We begin with a small three-helix binder, 67 residues long, sitting on the SHSP domain-containing protein from Thermoprotei, a relative of the small heat shock proteins. Nobody has tested binding in the laboratory: every structure and every effect described here is computed by a prediction model.

Here is the target: MFESRRRRRKDILEIIKEFEEALEREFEEIFDRFLSHYETKSMWCSDGTLEPLVEVKEEEDKYLITVDLPLANLKTLSITGKYNVVEIRCQLKKDVRLDRWVIQRQTTFREYRKAVELPEDADVSKFQVRKYENFSIIEIVVPKKFRSLHELR

And here is the binder we start from: MNFFSYLEFREIMLEELKKNGLYSDEDYFLLHLFWSAFYPYIKNEDDFNAFLSGAIDVIIKYKEKNQ

Computed backbone of the complex, before any changes:
Amino acid sequence: MFESRRRRRKDILEIIKEFEEALEREFEEIFDRFLSHYETKSMWCSDGTLEPLVEVKEEEDKYLITVDLPLANLKTLSITGKYNVVEIRCQLKKDVRLDRWVIQRQTTFREYRKAVELPEDADVSKFQVRKYENFSIIEIVVPKKFRSLHELR
Amino acid sequence: MNFFSYLEFREIMLEELKKNGLYSDEDYFLLHLFWSAFYPYIKNEDDFNAFLSGAIDVIIKYKEKNQ
Repeated sequence: MFESRRRRRKDILEIIKEFEEALEREFEEIFDRFLSHYETKSMWCSDGTLEPLVEVKEEEDKYLITVDLPLANLKTLSITGKYNVVEIRCQLKKDVRLDRWVIQRQTTFREYRKAVELPEDADVSKFQVRKYENFSIIEIVVPKKFRSLHELR
Repeated sequence: MNFFSYLEFREIMLEELKKNGLYSDEDYFLLHLFWSAFYPYIKNEDDFNAFLSGAIDVIIKYKEKNQ
């Protein structure tokens, strides 16, 4: 083998460290750019409202809405249904201010709010709610109104 | 992005927080907040793993600066 030299280049550990530092800078820049754009959308409102993550699953006779509400005070949960829209509101257990992050310096988050639109066959007036307080998750079960005539008995 | 279900993503995020000594509700709230901002841009498992590693590192650095 040969070697060279006084230095071939950087050793492998140094290269890995430089790569990790570049990745960290890149993610911080992505966060900065995205969060600047975010203030112009509905996800994070300047009035301290936050949209929770929601998953809607369709089953044969119902829709299941799973809502992830970390840090929520589920005793303040308010769910209303009108037409094909389910609206969820819930306060946080405490105000959260990210003023040490350059990106979110002036926003104090106080509550979750989300409107979930379901297909027209959802009977939103008959929704049922399960709270899973240990996980800060709720499930909203919305039955379907009526199936096609082919499926009626 | 649909290579995992929502609950699978959540479980992975919670486990990774625990591996890094981040046990509080505030820790998950921060990770969830970052996830809600970035999930539309994550196209595969490699993107998700890179996001998760970077976001947790940012959370750790945030907490260290505020001691």

In the starting model, helix 2 of the binder does most of the work. Its Phe29 lies in a greasy patch made by the target's Leu50, Pro70, Leu71, Leu92 and Val96, while its His32 rests against the target's Leu53, Asp68 and Pro70. Helix 1 adds Tyr6 and Arg10, which both reach the target's Asp68, and Arg10 pairs with it by charge. Helix 3 places Tyr62 beside the target's Arg100 and Trp101. So the surface mixes oily patches with isolated charges. This design is our first baseline, and each variant is compared with the baseline of its moment.

The first variant carries p.Asp25Glu, at the binder's helix 2. It is predicted to be tolerated, with affinity about level, and the baseline stays as it is. Asp25 forms a salt bridge with the target's Lys93. Glu25 keeps that bridge and also touches the target's Leu71, with a hydrogen bond to its backbone. The likely reason for the small effect is that the negative charge is preserved.

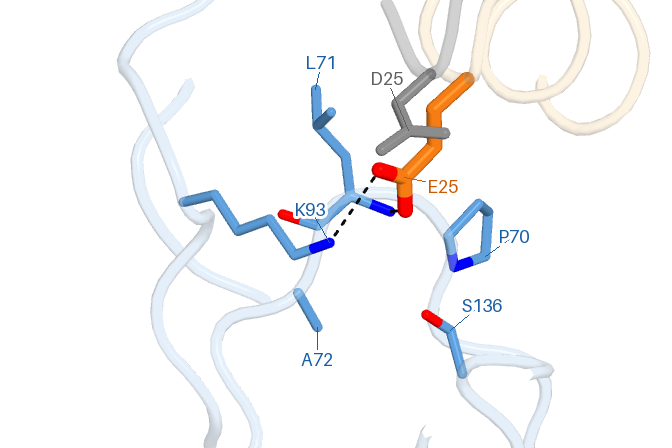
Close-up of p.Asp25Glu, with the old side chain in gray, the new one in orange and target residues including Leu71 and Lys93 in blue. Dashes in these pictures mark polar contacts in a single prediction; the text goes by what most predictions agree on, which may be fewer bonds.

The second variant combines p.Tyr41Leu, at the end of helix 2, with p.Val58Met in helix 3. The pair is predicted to be advantageous, and it becomes the new baseline. Neither original side chain holds a steady contact with the target. Leu41 now meets the target's Ile15 and Tyr38, and Met58 meets its Phe19 and Glu20. Extra nonpolar contact with the target's helix probably helps, though we cannot divide the credit between the two mutations.

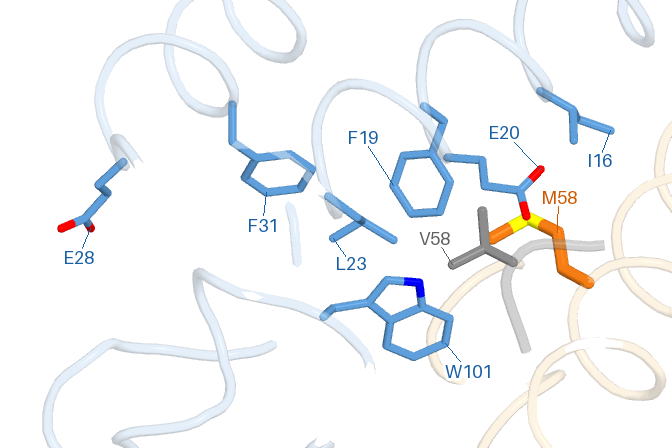
Close-up of p.Val58Met near the target's Phe19, Glu20 and Leu23.

Now p.Phe29Leu and p.Pro40Gly, both in the binder's helix 2. Together they are predicted to be damaging, so the baseline is kept. Phe29 touches the target's Leu50, Pro70, Leu71 and Val96; Leu29 keeps only Leu50 and Val96. Pro40 has just a marginal contact with the target's Thr40, and Gly40 has none. The smaller, non-aromatic side chain at 29 may fill the patch less well, but glycine's added flexibility could matter too.

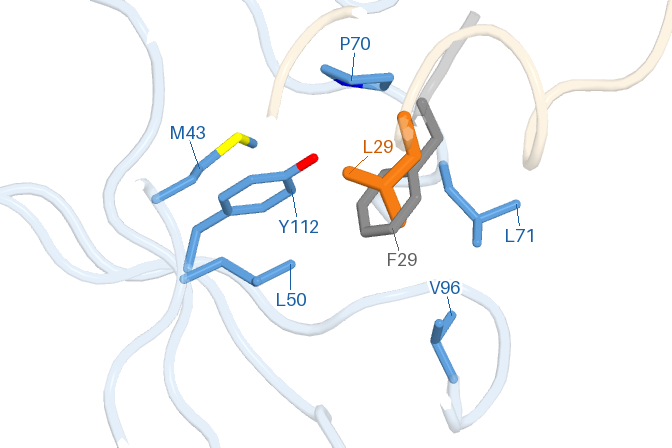
Close-up of p.Phe29Leu with the target's Leu50, Pro70, Leu71 and Val96.

The next variant joins p.Glu26Val and p.Ser36Glu, again in helix 2. Predicted affinity decreases, and the baseline does not change. Glu26 bridges to the target's Lys94 and touches its Leu71; Val26 keeps the leucine but gives up the charge pairing. Ser36 sits against the target's Met43 and Leu53, whereas Glu36 keeps Met43 and comes close to the target's Glu51. A lost attraction and a new repulsion both fit the result, and this variant cannot separate them.

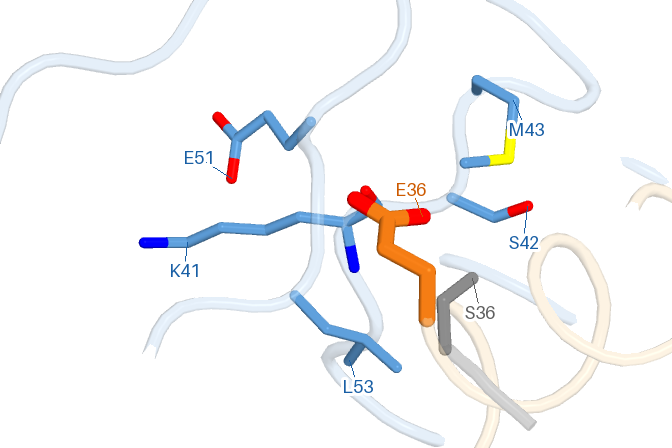
Close-up of p.Ser36Glu with the target's Met43, Glu51 and Leu53.

In helix 1 we meet p.Arg10Lys, on its own. This mutation is predicted to be advantageous, and it joins the baseline. Arg10 already has a salt bridge with the target's Asp68, a hydrogen bond to the backbone of its Phe135, and contact with its Ile137. Lys10 retains all of these and adds contact with Asp68 and Phe135 along its chain. Nearby, the binder's Tyr6 gains Ile137 and its Leu7 gains Phe135. Perhaps the slimmer lysine lets this corner close up while keeping the positive charge.

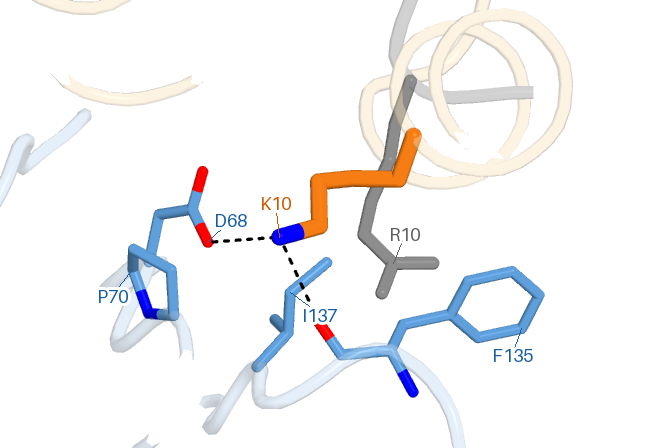
Close-up of p.Arg10Lys with the target's Asp68, Phe135 and Ile137.

The following variant pairs p.Tyr6Phe in helix 1 with p.Tyr62Met in helix 3. It is predicted to be damaging, and the baseline stands. Tyr6 makes a hydrogen bond to the target's Asp68. Phe6 still touches that aspartate, along with Leu53 and Glu55, but without a hydroxyl it cannot make the bond. Met62 stays against the target's Arg100 and Trp101. The missing hydrogen bond is a plausible cost, though the two mutations are not tested apart here.

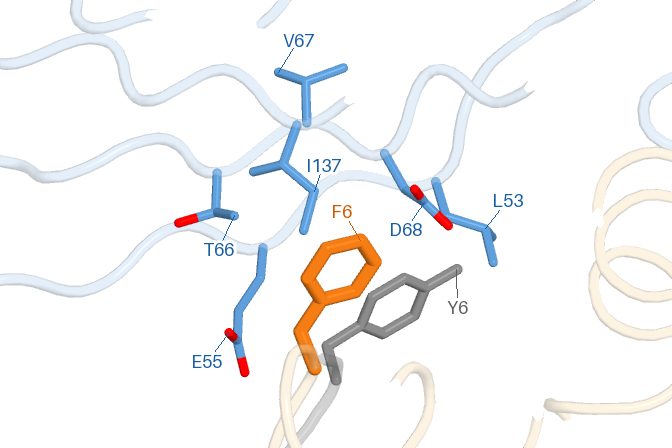
Close-up of p.Tyr6Phe with the target's Leu53, Glu55, Asp68 and Ile137.

Next come p.Asp47Thr and p.Met58Gln, both in helix 3. This variant is predicted to be strongly damaging, and the baseline remains. The binder shifts its pose. Asp47 loses its contact with the target's Ile12, and residue 58 leaves the target's Phe19 and Glu20 for a faint approach to Arg100 and Trp101. Polar glutamine is probably a poor substitute for methionine beside Phe19, but the threonine may contribute as well.

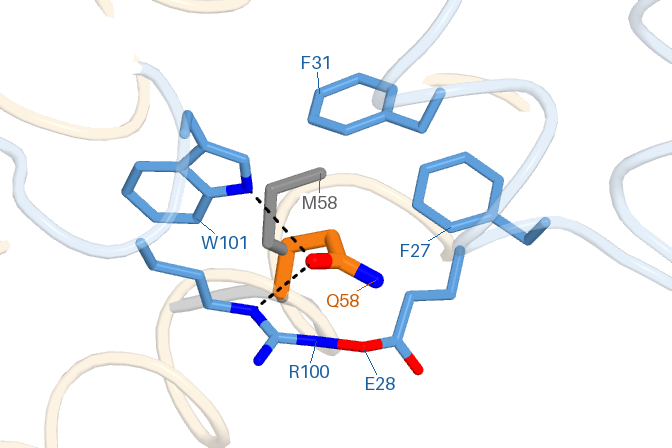
Close-up of p.Met58Gln, the old binder laid onto the new pose, with the target's Phe31, Arg100 and Trp101.

We return to helix 2 for p.Phe29Gln, a single mutation. It is predicted to be strongly damaging, so the baseline holds. Phe29 rests on the target's Met43, Leu50 and Val96. Gln29 swaps these for Pro70 and Leu71, with hydrogen bonds to the backbone of Pro70 and to Tyr112, and the pose shifts. The new hydrogen bonds evidently do not compensate, most likely because a polar side chain suits this oily patch badly.

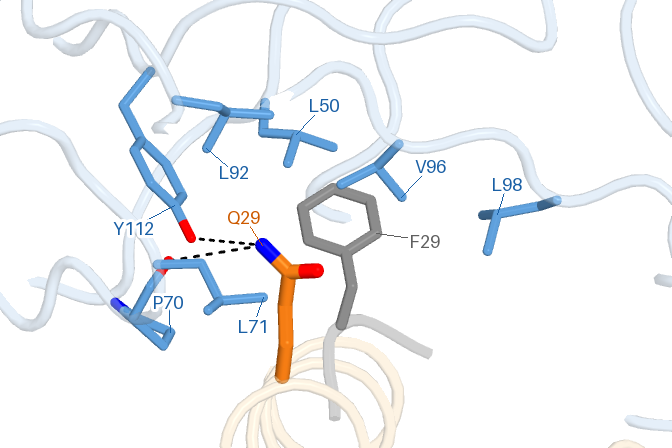
Close-up of p.Phe29Gln with the target's Leu50, Pro70, Leu71, Val96 and Tyr112.

In the loop between helices 2 and 3 sits p.Lys43Asp. It is predicted to be tolerated, with affinity essentially unchanged, and it is not carried forward. Lys43 lies near the target's Arg9, positive beside positive. Asp43 removes that clash of charge but forms no steady contact of its own. A few contacts elsewhere come and go, and they do not explain why relieving the repulsion brings no clear gain.

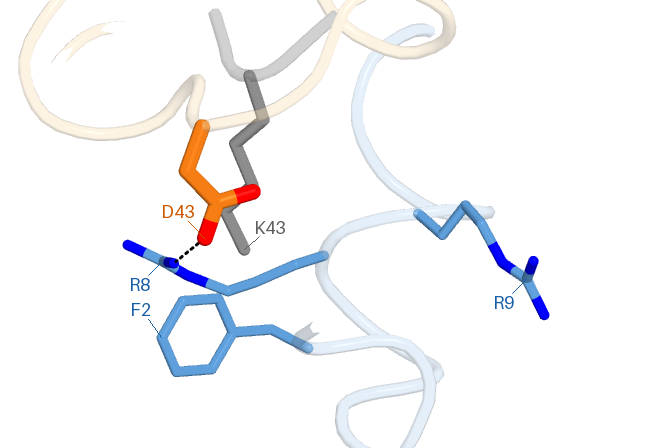
Close-up of p.Lys43Asp with the target's Phe2, Arg8 and Arg9.

Now p.Ser5Thr, just before helix 1, together with p.His32Tyr in helix 2. Predicted affinity increases, and both mutations enter the baseline. Thr5 only grazes the target's Glu55. Tyr32 does far more: where His32 touches the target's Pro70, the tyrosine reaches Met43, Leu53, Asp68, Pro70 and Tyr112, with hydrogen bonds to the backbone of Leu53 and Asp68. A larger aromatic ring with a hydroxyl suits this mixed surface, so Tyr32 is the likelier contributor, though it is not isolated.

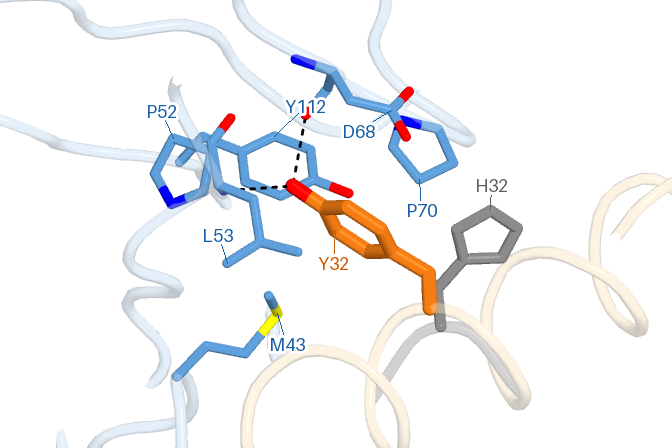
Close-up of p.His32Tyr with the target's Met43, Leu53, Asp68, Pro70 and Tyr112.

Helix 3 gives us p.Ala50Gln. The mutation is predicted to be tolerated, no better and no worse, and the baseline keeps alanine. Ala50 touches the target's Ile12. Gln50 adds Asp11 and Leu13, plus hydrogen bonds to the backbone of Ile12 and Leu13. On paper that looks richer, and the contacts alone do not tell us why the prediction stays flat.

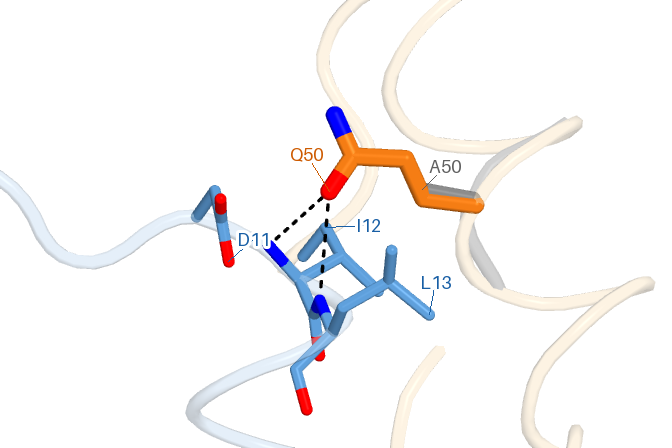
Close-up of p.Ala50Gln with the target's Asp11, Ile12 and Leu13.

Further along helix 3 is p.Tyr62Asp, alone. Predicted affinity barely moves, so this one is tolerated and the baseline is retained. Tyr62 lies against the target's Arg100 and Trp101. Asp62 leaves the tryptophan but forms a salt bridge with the arginine. One interaction may simply offset the other.

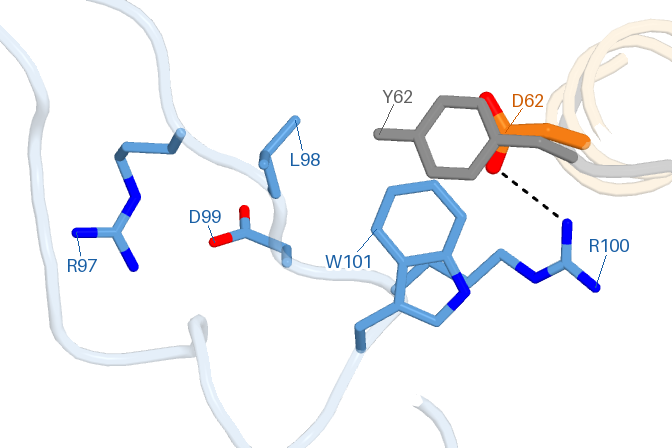
Close-up of p.Tyr62Asp with the target's Arg100 and Trp101.

The same p.Tyr62Asp appears again, this time with p.Phe34Leu in helix 2. The combination is predicted to be tolerated, and the baseline is unaltered. Leu34 keeps both of Phe34's partners on the target, Phe19 and Trp101, while Asp62 again bridges to Arg100. Since Asp62 alone is also neutral, leucine at 34 appears to cost little in that setting, perhaps because it remains nonpolar.

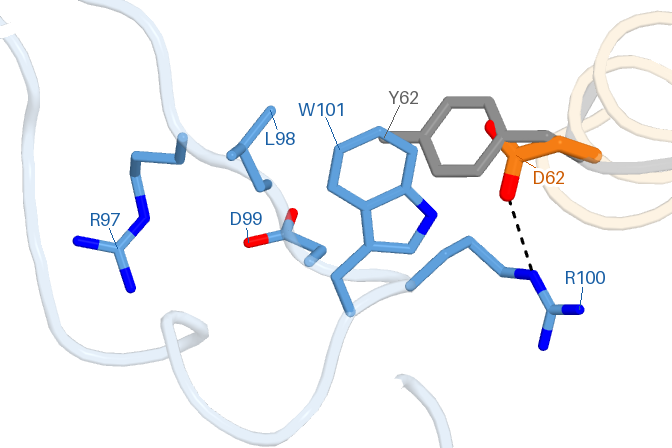
Close-up of p.Tyr62Asp, from the variant that also carries p.Phe34Leu, with the target's Arg100 and Trp101.

Then p.Lys10His in helix 1 and p.Lys65Tyr near the end of helix 3. Together they are predicted to be damaging, and the baseline stays put. His10 keeps a hydrogen bond to the target's Asp68 but loses the salt bridge and the hydrogen bond to the backbone of Phe135. Tyr65 removes a positive charge from beside the target's Arg100, yet hardly contacts it. The weaker charge pairing at 10 is a reasonable suspect, not an isolated cause.

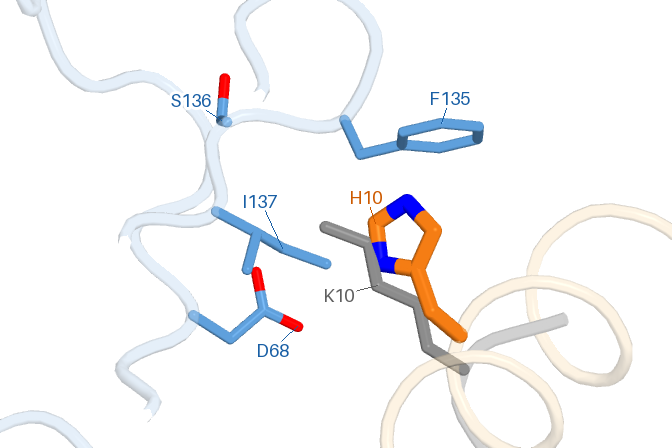
Close-up of p.Lys10His with the target's Asp68, Phe135 and Ile137.

The next variant holds p.Tyr32Arg in helix 2 and p.Lys65Glu in helix 3. It is predicted to be strongly damaging, so the baseline is unchanged. Both new residues form salt bridges, Arg32 with the target's Asp68 and Glu65 with its Arg100. But Arg32 gives up Met43, Pro70 and Tyr112, along with the hydrogen bonds to the backbone of Leu53 and Asp68. Charge pairing probably does not repay the loss of the aromatic ring, although the mutations arrive together.

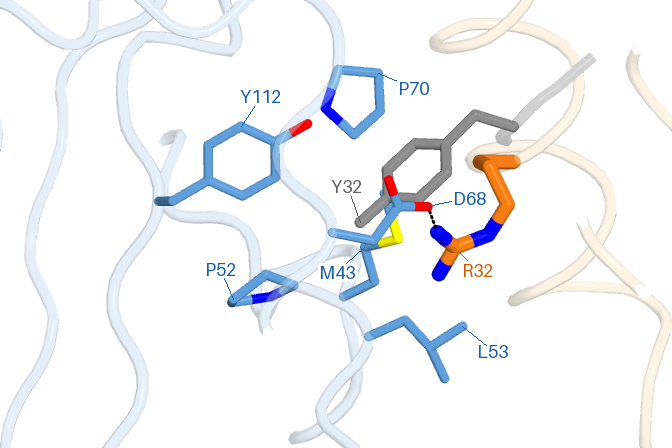
Close-up of p.Tyr32Arg with the target's Met43, Leu53, Asp68, Pro70 and Tyr112.

Last, p.Met58Val in helix 3, by itself. It is predicted to be tolerated, with affinity about the same, and the baseline keeps methionine. Met58 touches the target's Ile16, Phe19 and Glu20; the shorter Val58 holds on to Glu20 only. Staying nonpolar may be enough here, at least with the rest of the improved interface in place.

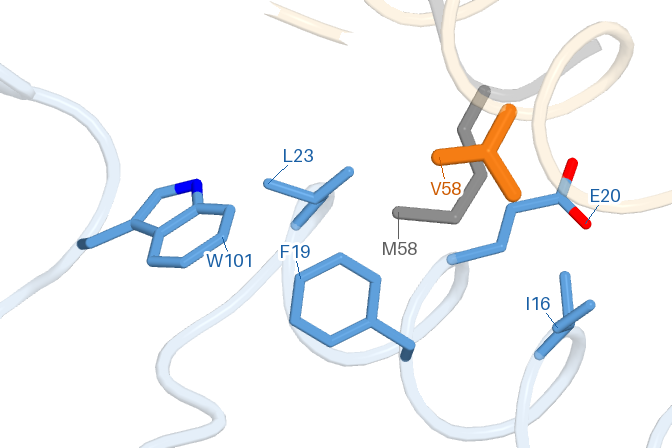
Close-up of p.Met58Val with the target's Ile16, Phe19 and Glu20.

So the baseline after this last variant is the overall best. It differs from the start by p.Ser5Thr, p.Arg10Lys, p.His32Tyr, p.Tyr41Leu and p.Val58Met, and its predicted affinity is far higher than that of the starting design.

The final binder reads: MNFFTYLEFKEIMLEELKKNGLYSDEDYFLLYLFWSAFYPLIKNEDDFNAFLSGAIDMIIKYKEKNQ

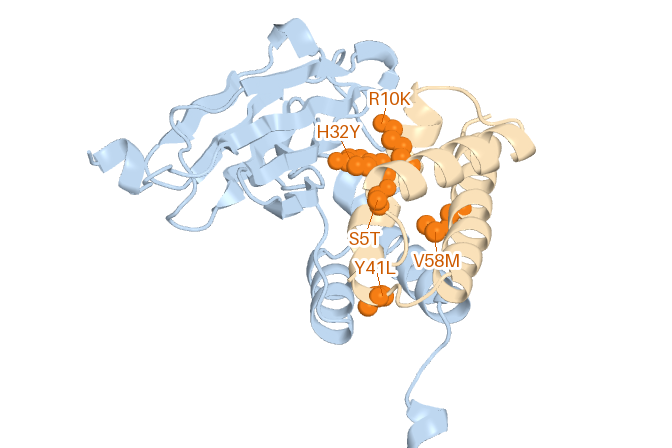
The whole final complex, target in pale blue and binder in pale orange, with the side chains that differ from the start shown as orange spheres.

What, then, does this target want from a binder? The predictions favor a helix 2 that carries the center of the interface. Position 29 wants phenylalanine against the target's Leu50, Pro70, Leu71 and Val96: glutamine alone is strongly damaging, and leucine fares poorly alongside a second mutation. Position 32 favors tyrosine, which combines an aromatic face with hydrogen bonds; arginine does badly there, though only tested in company.

In helix 1, position 10 favors lysine, facing the target's Asp68 and Phe135. Tyrosine at 6 looks worth keeping for its hydrogen bond to Asp68, with the caution that phenylalanine is never tried alone. Toward the target's Ile15, Ile16 and Phe19, nonpolar side chains at 41 and 58 look suitable, and at 58 methionine and valine rank alike in the final setting.

Other positions are more forgiving: aspartate or glutamate at 25, lysine or aspartate at 43, alanine or glutamine at 50, tyrosine or aspartate at 62. What to avoid is polar residues in the oily patches and, more tentatively, negative charge near the target's Glu51 or the loss of the negative partner to its Lys94. And a new hydrogen bond or salt bridge, on these predictions, does not by itself make up for lost nonpolar contact.